# Reshaping a nanobody against an S4 domain protein

Our target is an RNA-binding S4 domain-containing protein from Mesoaciditogaceae.

Target sequence: MRLDKFLKISGIIRRRTVSQEVIELGGVTKDGRTLKPSYEVKVGDLLTVRMKNETVQIKITAIPLGNVRGSYFEIVSQKANGGELD

Starting nanobody, numbered sequentially along the chain: QVQLVESGGGLVQPGGSLRLSCAASGFEIQLYYMGWYRQAPGKQRELVARFAVAGEPKYADSVKGRFTISGDNAKNTVYLQMNSLKPEDTAVYYCNARDRFPFFGGKGDNYWGQGTQVTVSS

Predicted complex (target, then binder):
Amino acid sequence: MRLDKFLKISGIIRRRTVSQEVIELGGVTKDGRTLKPSYEVKVGDLLTVRMKNETVQIKITAIPLGNVRGSYFEIVSQKANGGELD
Amino acid sequence: QVQLVESGGGLVQPGGSLRLSCAASGFEIQLYYMGWYRQAPGKQRELVARFAVAGEPKYADSVKGRFTISGDNAKNTVYLQMNSLKPEDTAVYYCNARDRFPFFGGKGDNYWGQGTQVTVSS
Repeated sequence: MRLDKFLKISGIIRRRTVSQEVIELGGVTKDGRTLKPSYEVKVGDLLTVRMKNETVQIKITAIPLGNVRGSYFEIVSQKANGGELD
Repeated sequence: QVQLVESGGGLVQPGGSLRLSCAASGFEIQLYYMGWYRQAPGKQRELVARFAVAGEPKYADSVKGRFTISGDNAKNTVYLQMNSLKPEDTAVYYCNARDRFPFFGGKGDNYWGQGTQVTVSS
């Protein structure tokens, strides 16, 4: 499954156009490498996602079969981006 | 079908302990700021504790060191461990879920449970 679709289906970035924009701006990395929107997500991937207010590290636990919402990742760490969360 | 169901309230003596549970359905708690609020009679609802999965919890000053918020992603449930309870902790306790990433999905969701009564009395 494409990374941009994965982020939408998983609920992390609920709008596909926003998901594509965040990824294209270098907002998602694996092992320090910037990923493309077309990156094929795999179970066990450890991805760093930079959001407006926080950066989260997620571990992929399952790949969605179609557009079914469910539990597909686990947030394993979090860091505030220059300010207090709240 | 979003639902938050609190449980674990009751009557307890000063110095006692209670553990509140908030079972969530219709969403994943790791995508939300999860919180406990309380409202005593004649008072406004106030924040007790708030956390996000993998983040640092925040507490009201009046409960720091006595209360602990935690979550279990597998059960989609949030807990409030309340120790060293005082009469001033008497209130209805409400679970709250607030969208963690609102800028990527529009306006943030904000959900409330029905509340569970905690009474601390001799």

None of these binders has been made or assayed, so every structure and every effect on binding is a prediction.

## Y33M and A54N

We begin with Y33M in CDR1 and A54N in CDR2, a variant predicted to bind worse than its parent, the starting design. In the parent, the binder's Y33 hydrogen-bonds to target E54, while its A54 rests against target I75 and S77. Methionine has no hydroxyl to keep that bond, and asparagine brings a larger, polar group up to the strand. Either could hurt, but the variant has no reliable pose to examine. We keep the parent.

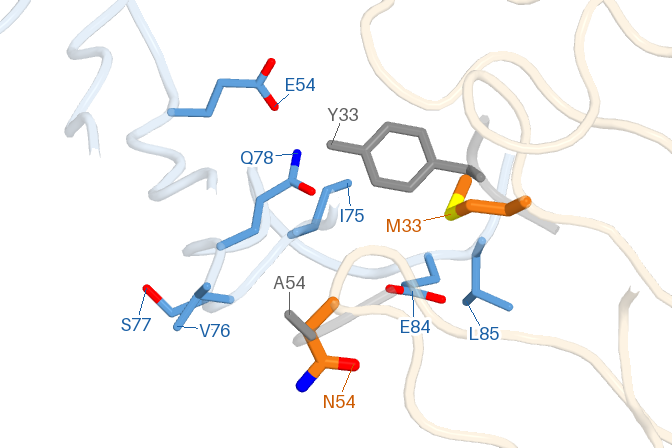
A54N and Y33M near target E54, I75 and S77, with old side chains in gray, new ones in orange and target residues in blue. Only one of the repeated predictions is pictured each time, with dashes for its possible hydrogen bonds; a bond that most other predictions lack is treated as absent in the text.

## F101N

F101N, in CDR3, is expected to reduce affinity. The parent's phenylalanine lies against target M51, E54 and V56, where a loop meets a strand. With asparagine, the complex cannot be modelled with confidence. A small amide is probably a poor substitute for a broad ring beside methionine and valine, so we leave it behind.

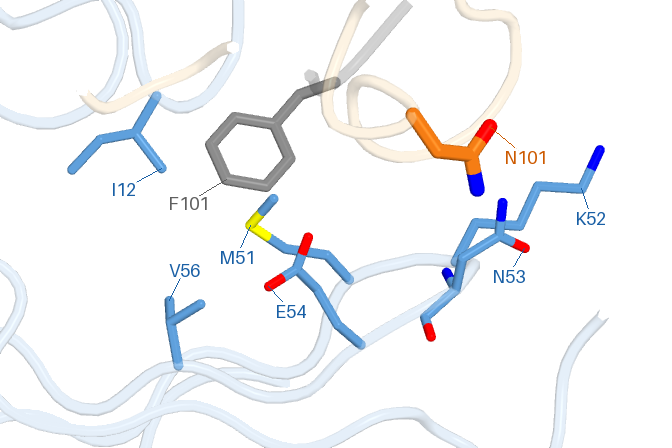
F101N with target M51, E54 and V56.

## E28D and F103I

Pairing E28D in CDR1 with F103I in CDR3 is predicted to boost binding greatly. The binder's E28 leans on target S71, whereas the shorter aspartate only grazes target F73. At binder position 103, phenylalanine lies against target K52, and isoleucine meets target R15 instead.

Both mutations trim a side chain while keeping its character, acidic or hydrophobic. These modest shifts do not explain so large a gain, and we cannot assign it to either one. Both go into the new parent.

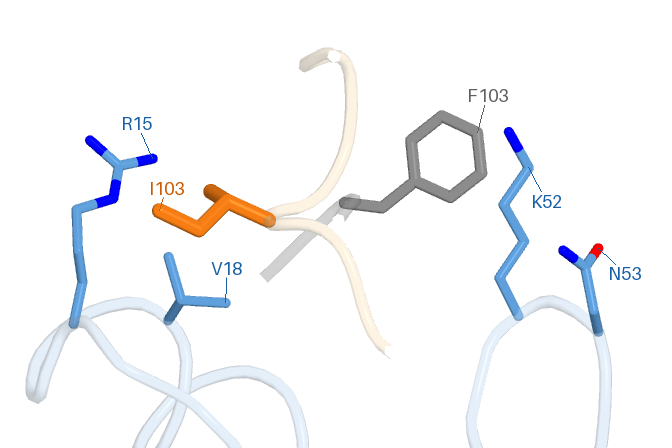
F103I with target R15, V18 and K52.

## G55K and R98G

The variant with G55K in CDR2 and R98G in CDR3 is inferior by the score. Glycine hardly reaches target Q78, while lysine lies against it and forms a salt bridge with target E54. Binder position 98 has no lasting contact with the target before or after.

Elsewhere, though, the binder's Y33 loses its hydrogen bond to target E54, and its A54 comes away from target I75. Lysine may compete for the glutamate, or glycine may loosen CDR3. A new salt bridge does not guarantee a net gain, and the parent stands.

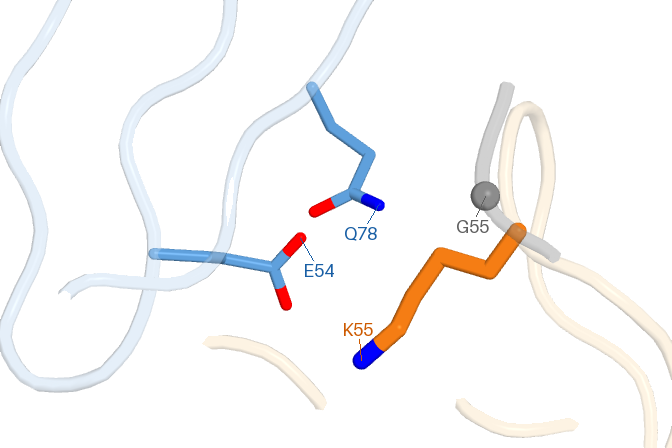
G55K with target E54 and Q78.

## Q30N and F101D

With Q30N in CDR1 and F101D in CDR3, the nanobody is predicted to bind far worse. The parent's Q30 hydrogen-bonds to the backbone of target F73 and I75, and asparagine offers the same amide with less reach. Aspartate, meanwhile, replaces the ring beside target M51 and V56 with a charge that target E54 could repel. No trustworthy pose emerges to separate these explanations, and we drop both mutations.

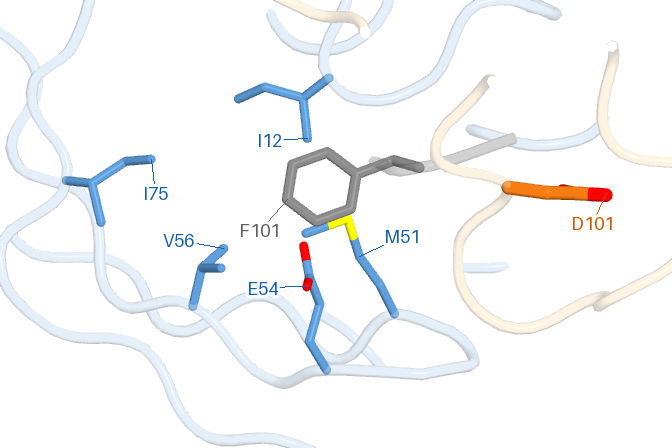
F101D with target M51, E54 and V56.

## Q30K

Q30K alone is expected to reduce affinity sharply, and it leaves the binder's placement uncertain. Think about what the parent's glutamine offers the backbone of target F73 and I75: an amide that can both donate and accept hydrogen bonds. Lysine can only donate, and it carries a charge. The strand probably needs a neutral partner of the right length, so glutamine stays.

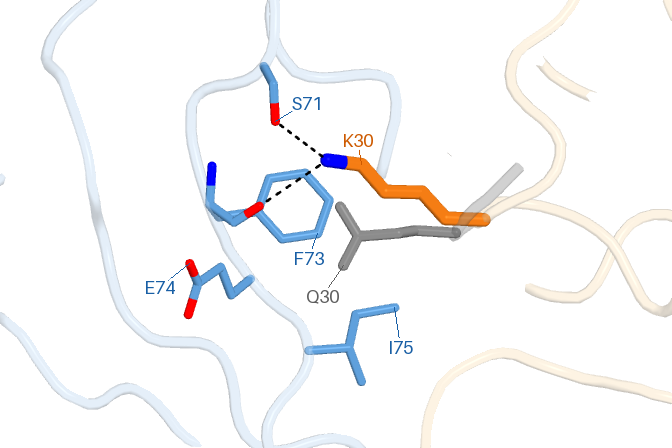
Q30K with target F73, E74 and I75.

## L31F and F104W

Combining L31F in CDR1 with F104W in CDR3 is predicted to diminish binding severely. In the parent, L31 nestles among target G11, I12 and F73, and F104 sits against V18 and V22 on a target helix. Both replacements remain hydrophobic but are bulkier, so crowding at either site is plausible. Without a dependable pose we cannot say which, and neither is kept.

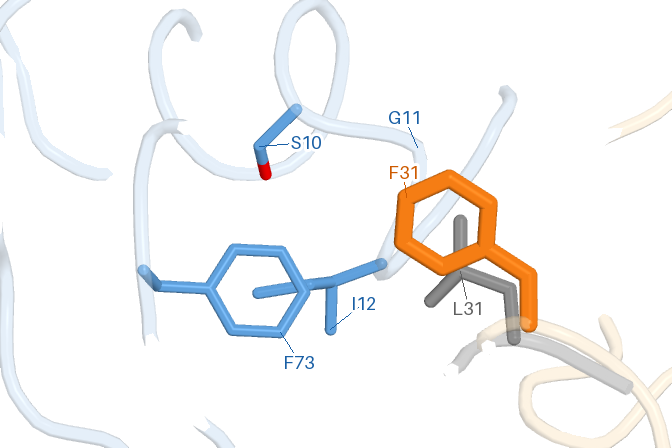
L31F with target G11, I12 and F73.

## R50Y and G55D

Two CDR2 mutations, R50Y and G55D, give a variant that is far inferior by the score and has no convincing pose. The binder's R50 forms a salt bridge with target D86 in the starting design, but has no stable target partner in this parent. Its G55 just brushes target Q78.

Those contacts explain little. Removing a positive charge and adding a negative one might be unfavorable near target E54 and the acidic tail, but that is conjecture. The parent is unchanged.

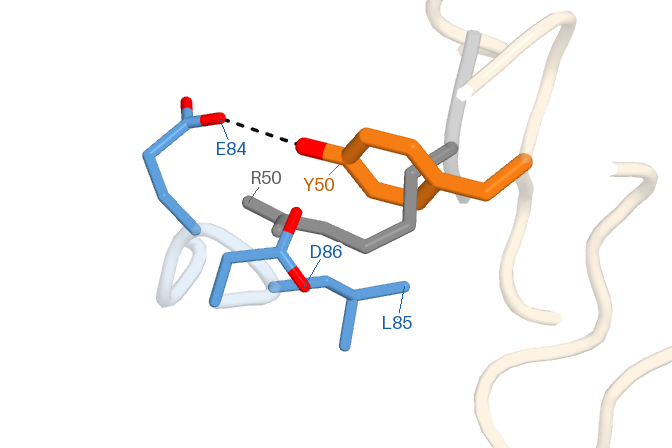
R50Y with target E84, L85 and D86.

## F101W and F104Y

F101W and F104Y, both in CDR3, are together expected to enhance affinity. Tryptophan keeps the contacts with target M51, E54 and V56, extends to target I12, and hydrogen-bonds to target E54. Tyrosine keeps target V22, gives up V18, and adds I13, M51 and K52. It also hydrogen-bonds to the backbone of target K52, while its own backbone bonds with that of target R14.

Around them, the binder's I103 settles against target K52. Its Y32 and Y33 lose hydrogen bonds to target R14 and E54, respectively, and its R100 no longer nestles against E54. Rings bearing a hydrogen-bond donor seem to suit this partly greasy, partly polar surface, though we cannot divide the credit. This variant becomes the parent.

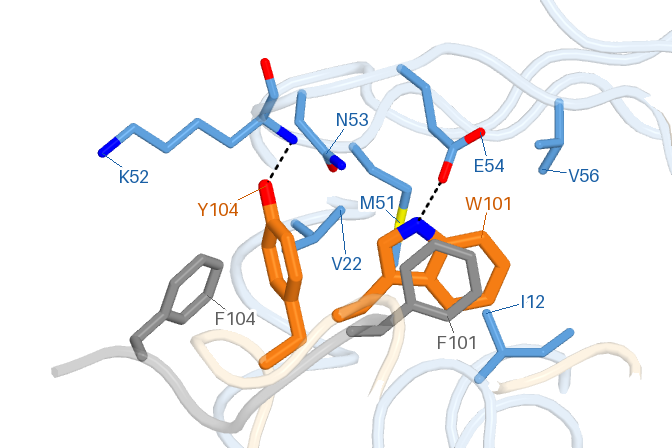
F104Y and F101W with target I12, V22, M51, K52, E54 and V56, the old binder laid onto the new pose.

## W101I

W101I is predicted to bind much worse. Where tryptophan spans target I12, M51, E54 and V56, isoleucine only skims target N53, and the whole pose shifts. The binder's Y32 regains its bond to target R14 and its V53 meets target A80, but binder Y33, A54 and I103 lose target L85, S77 and K52, respectively.

Hydrophobicity alone is apparently insufficient here; the site seems to need a broad, flat ring. We retain tryptophan.

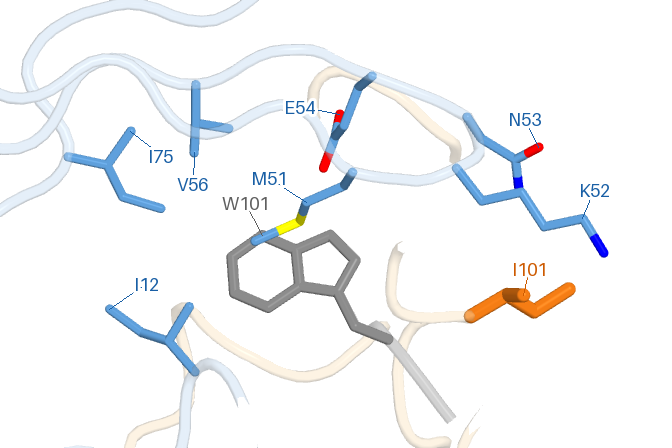
W101I with target I12, M51, N53, E54 and V56.

## A54F and W101F

Making A54F and W101F together is predicted to diminish binding steeply, and no credible pose results. The parent's small A54 sits against target S77, where a phenyl ring may not fit. W101F removes the group that hydrogen-bonds to target E54. Since earlier parents accommodate phenylalanine at 101, crowding at binder position 54 is the likelier suspect, though it is not isolated. Neither goes forward.

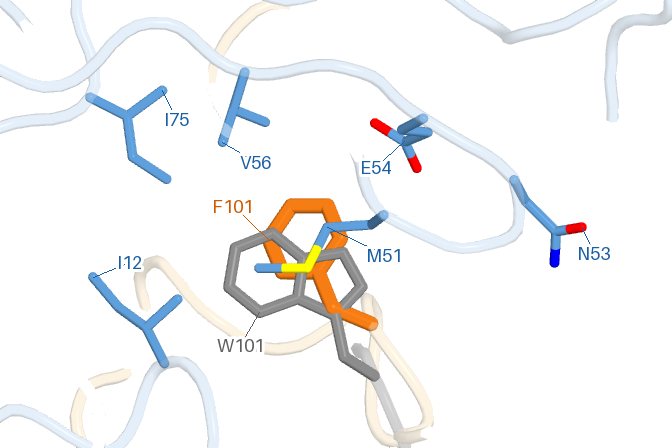
W101F with target I12, M51, E54 and V56.

## L31S and I103R

L31S with I103R is expected to reduce affinity substantially. Leucine fits against target G11, I12 and F73, whereas serine makes only glancing contact with target S10, G11, R14 and F73. Isoleucine rests on target K52, but arginine finds no regular partner, perhaps because that region is already positively charged.

The binder's D28 picks up a hydrogen bond to target S71, and its Y32 bonds to and leans on target R14. However, binder D109 loses its salt bridge to that arginine, and binder A54 leaves target S77. The new contacts apparently cannot compensate, so we stay with the parent.

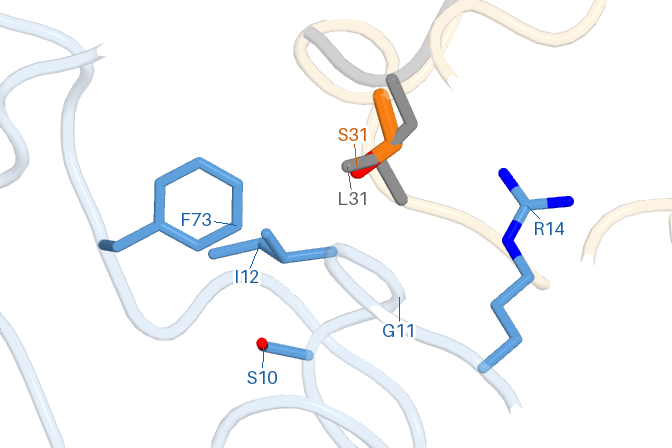
L31S with target S10, G11, I12, R14 and F73.

## G55A

G55A, in CDR2, is superior by the score. Glycine scarcely meets target Q78, while alanine's methyl group rests against it. That probably adds a little packing, and may steady the loop, without the charge or length of the lysine and aspartate we saw in paired mutations. Alanine is carried forward into the parent.

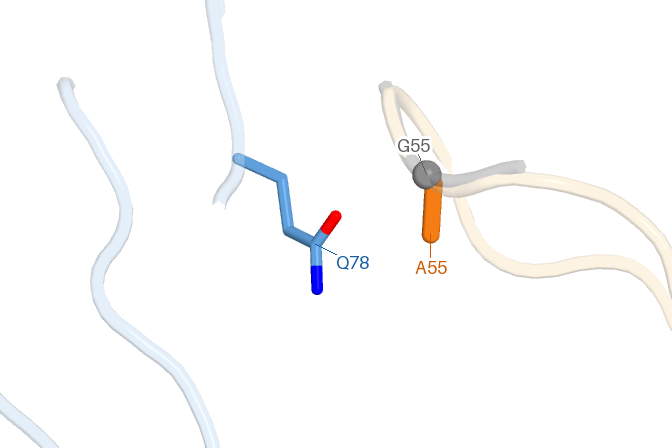
G55A with target Q78.

## L31Q

With L31Q, the nanobody is predicted to bind far worse, and its pose becomes unreliable. Glutamine is roughly leucine's size, but it brings a polar amide to the patch formed by target G11, I12 and F73. Because this mutation comes alone, it is our clearest evidence that the patch prefers a nonpolar side chain. Leucine remains.

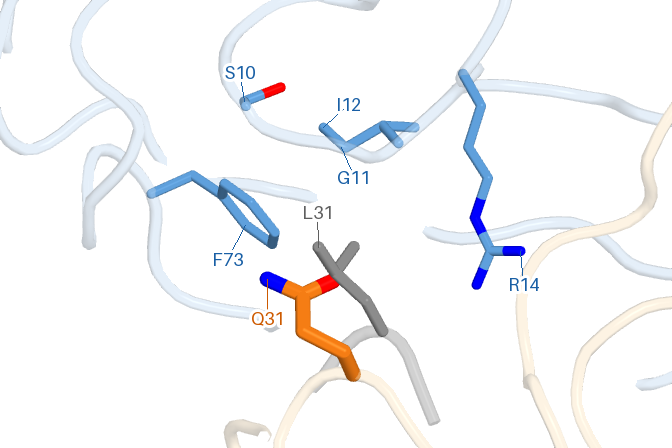
L31Q with target G11, I12 and F73.

## L31E and Y104F

L31E together with Y104F is far inferior by the score, with no well-defined pose. Glutamate puts a charge where leucine meets target I12 and F73. Phenylalanine removes the hydroxyl, the likely source of tyrosine's hydrogen bond to the backbone of target K52. Given L31Q, the glutamate could account for the loss, so we learn little about the hydroxyl itself. We keep neither.

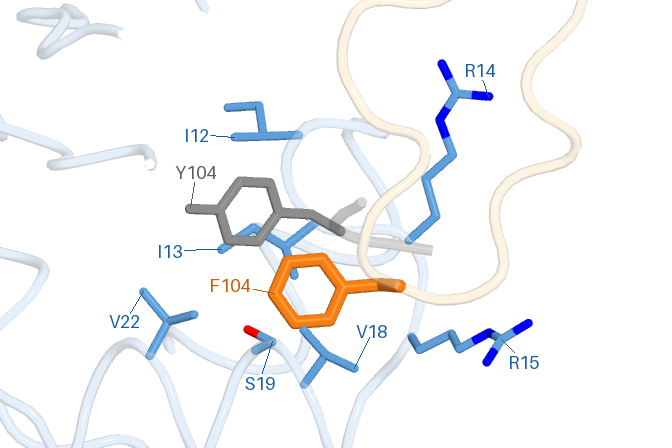
Y104F with target I13, R14, V18 and V22, the variant laid onto the earlier design's pose.

## W101F and I103F

Restoring both phenylalanines through W101F and I103F is predicted to leave binding about the same. At binder position 101, the smaller ring keeps target M51 and E54 but loses I12, V56 and the hydrogen bond. At 103, phenylalanine lies against target K52 as isoleucine does, and binder R100 again rests against target E54.

Unless the mutations offset each other, both sites tolerate phenylalanine. That cautions us against crediting F101W or F103I alone for the earlier gains. The parent stays.

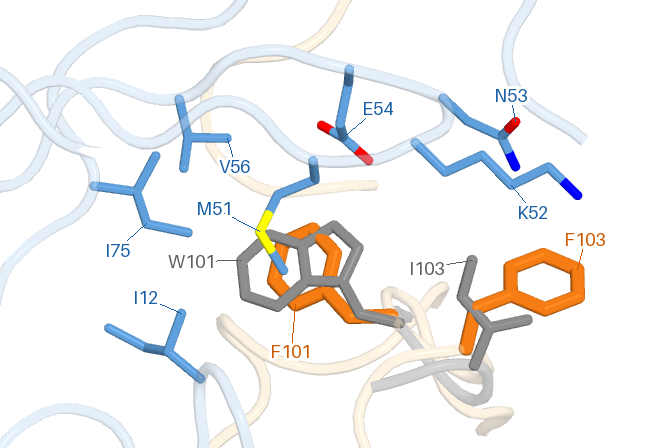
W101F and I103F with target I12, M51, K52, E54 and V56.

## The resulting design

The best design overall carries E28D, G55A, F101W, F103I and F104Y. It is predicted to bind far better than the starting nanobody, with a confidently modelled interface.

Its sequence: QVQLVESGGGLVQPGGSLRLSCAASGFDIQLYYMGWYRQAPGKQRELVARFAVAAEPKYADSVKGRFTISGDNAKNTVYLQMNSLKPEDTAVYYCNARDRWPIYGGKGDNYWGQGTQVTVSS

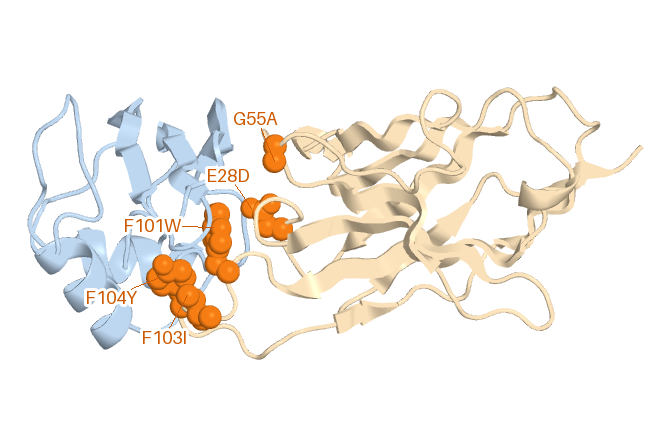
The whole final complex, with the target in pale blue, the binder in pale orange and side chains that differ from the start as orange spheres.

## What this target wants

In CDR1, the predictions favor glutamine at binder position 30, bonding to the backbone of target F73 and I75, and leucine at 31, against target G11, I12 and F73. In CDR2, they favor small residues, with alanines at 54 and 55 beside target S77 and Q78.

In CDR3, they favor an aromatic ring at 101 against target M51 and E54, a hydrophobic residue at 103 beside target K52, and tyrosine at 104 between target I13, V22 and M51. Binder D99 and D109 form salt bridges with target R14, and binder R100 with target E54, although none of these is varied.

The predictions argue most directly against lysine at binder position 30, a polar residue at 31, and a non-aromatic one at 101. Paired mutations suggest, less firmly, avoiding extra bulk at 31, 54 or 104 and charge at 55 or 103.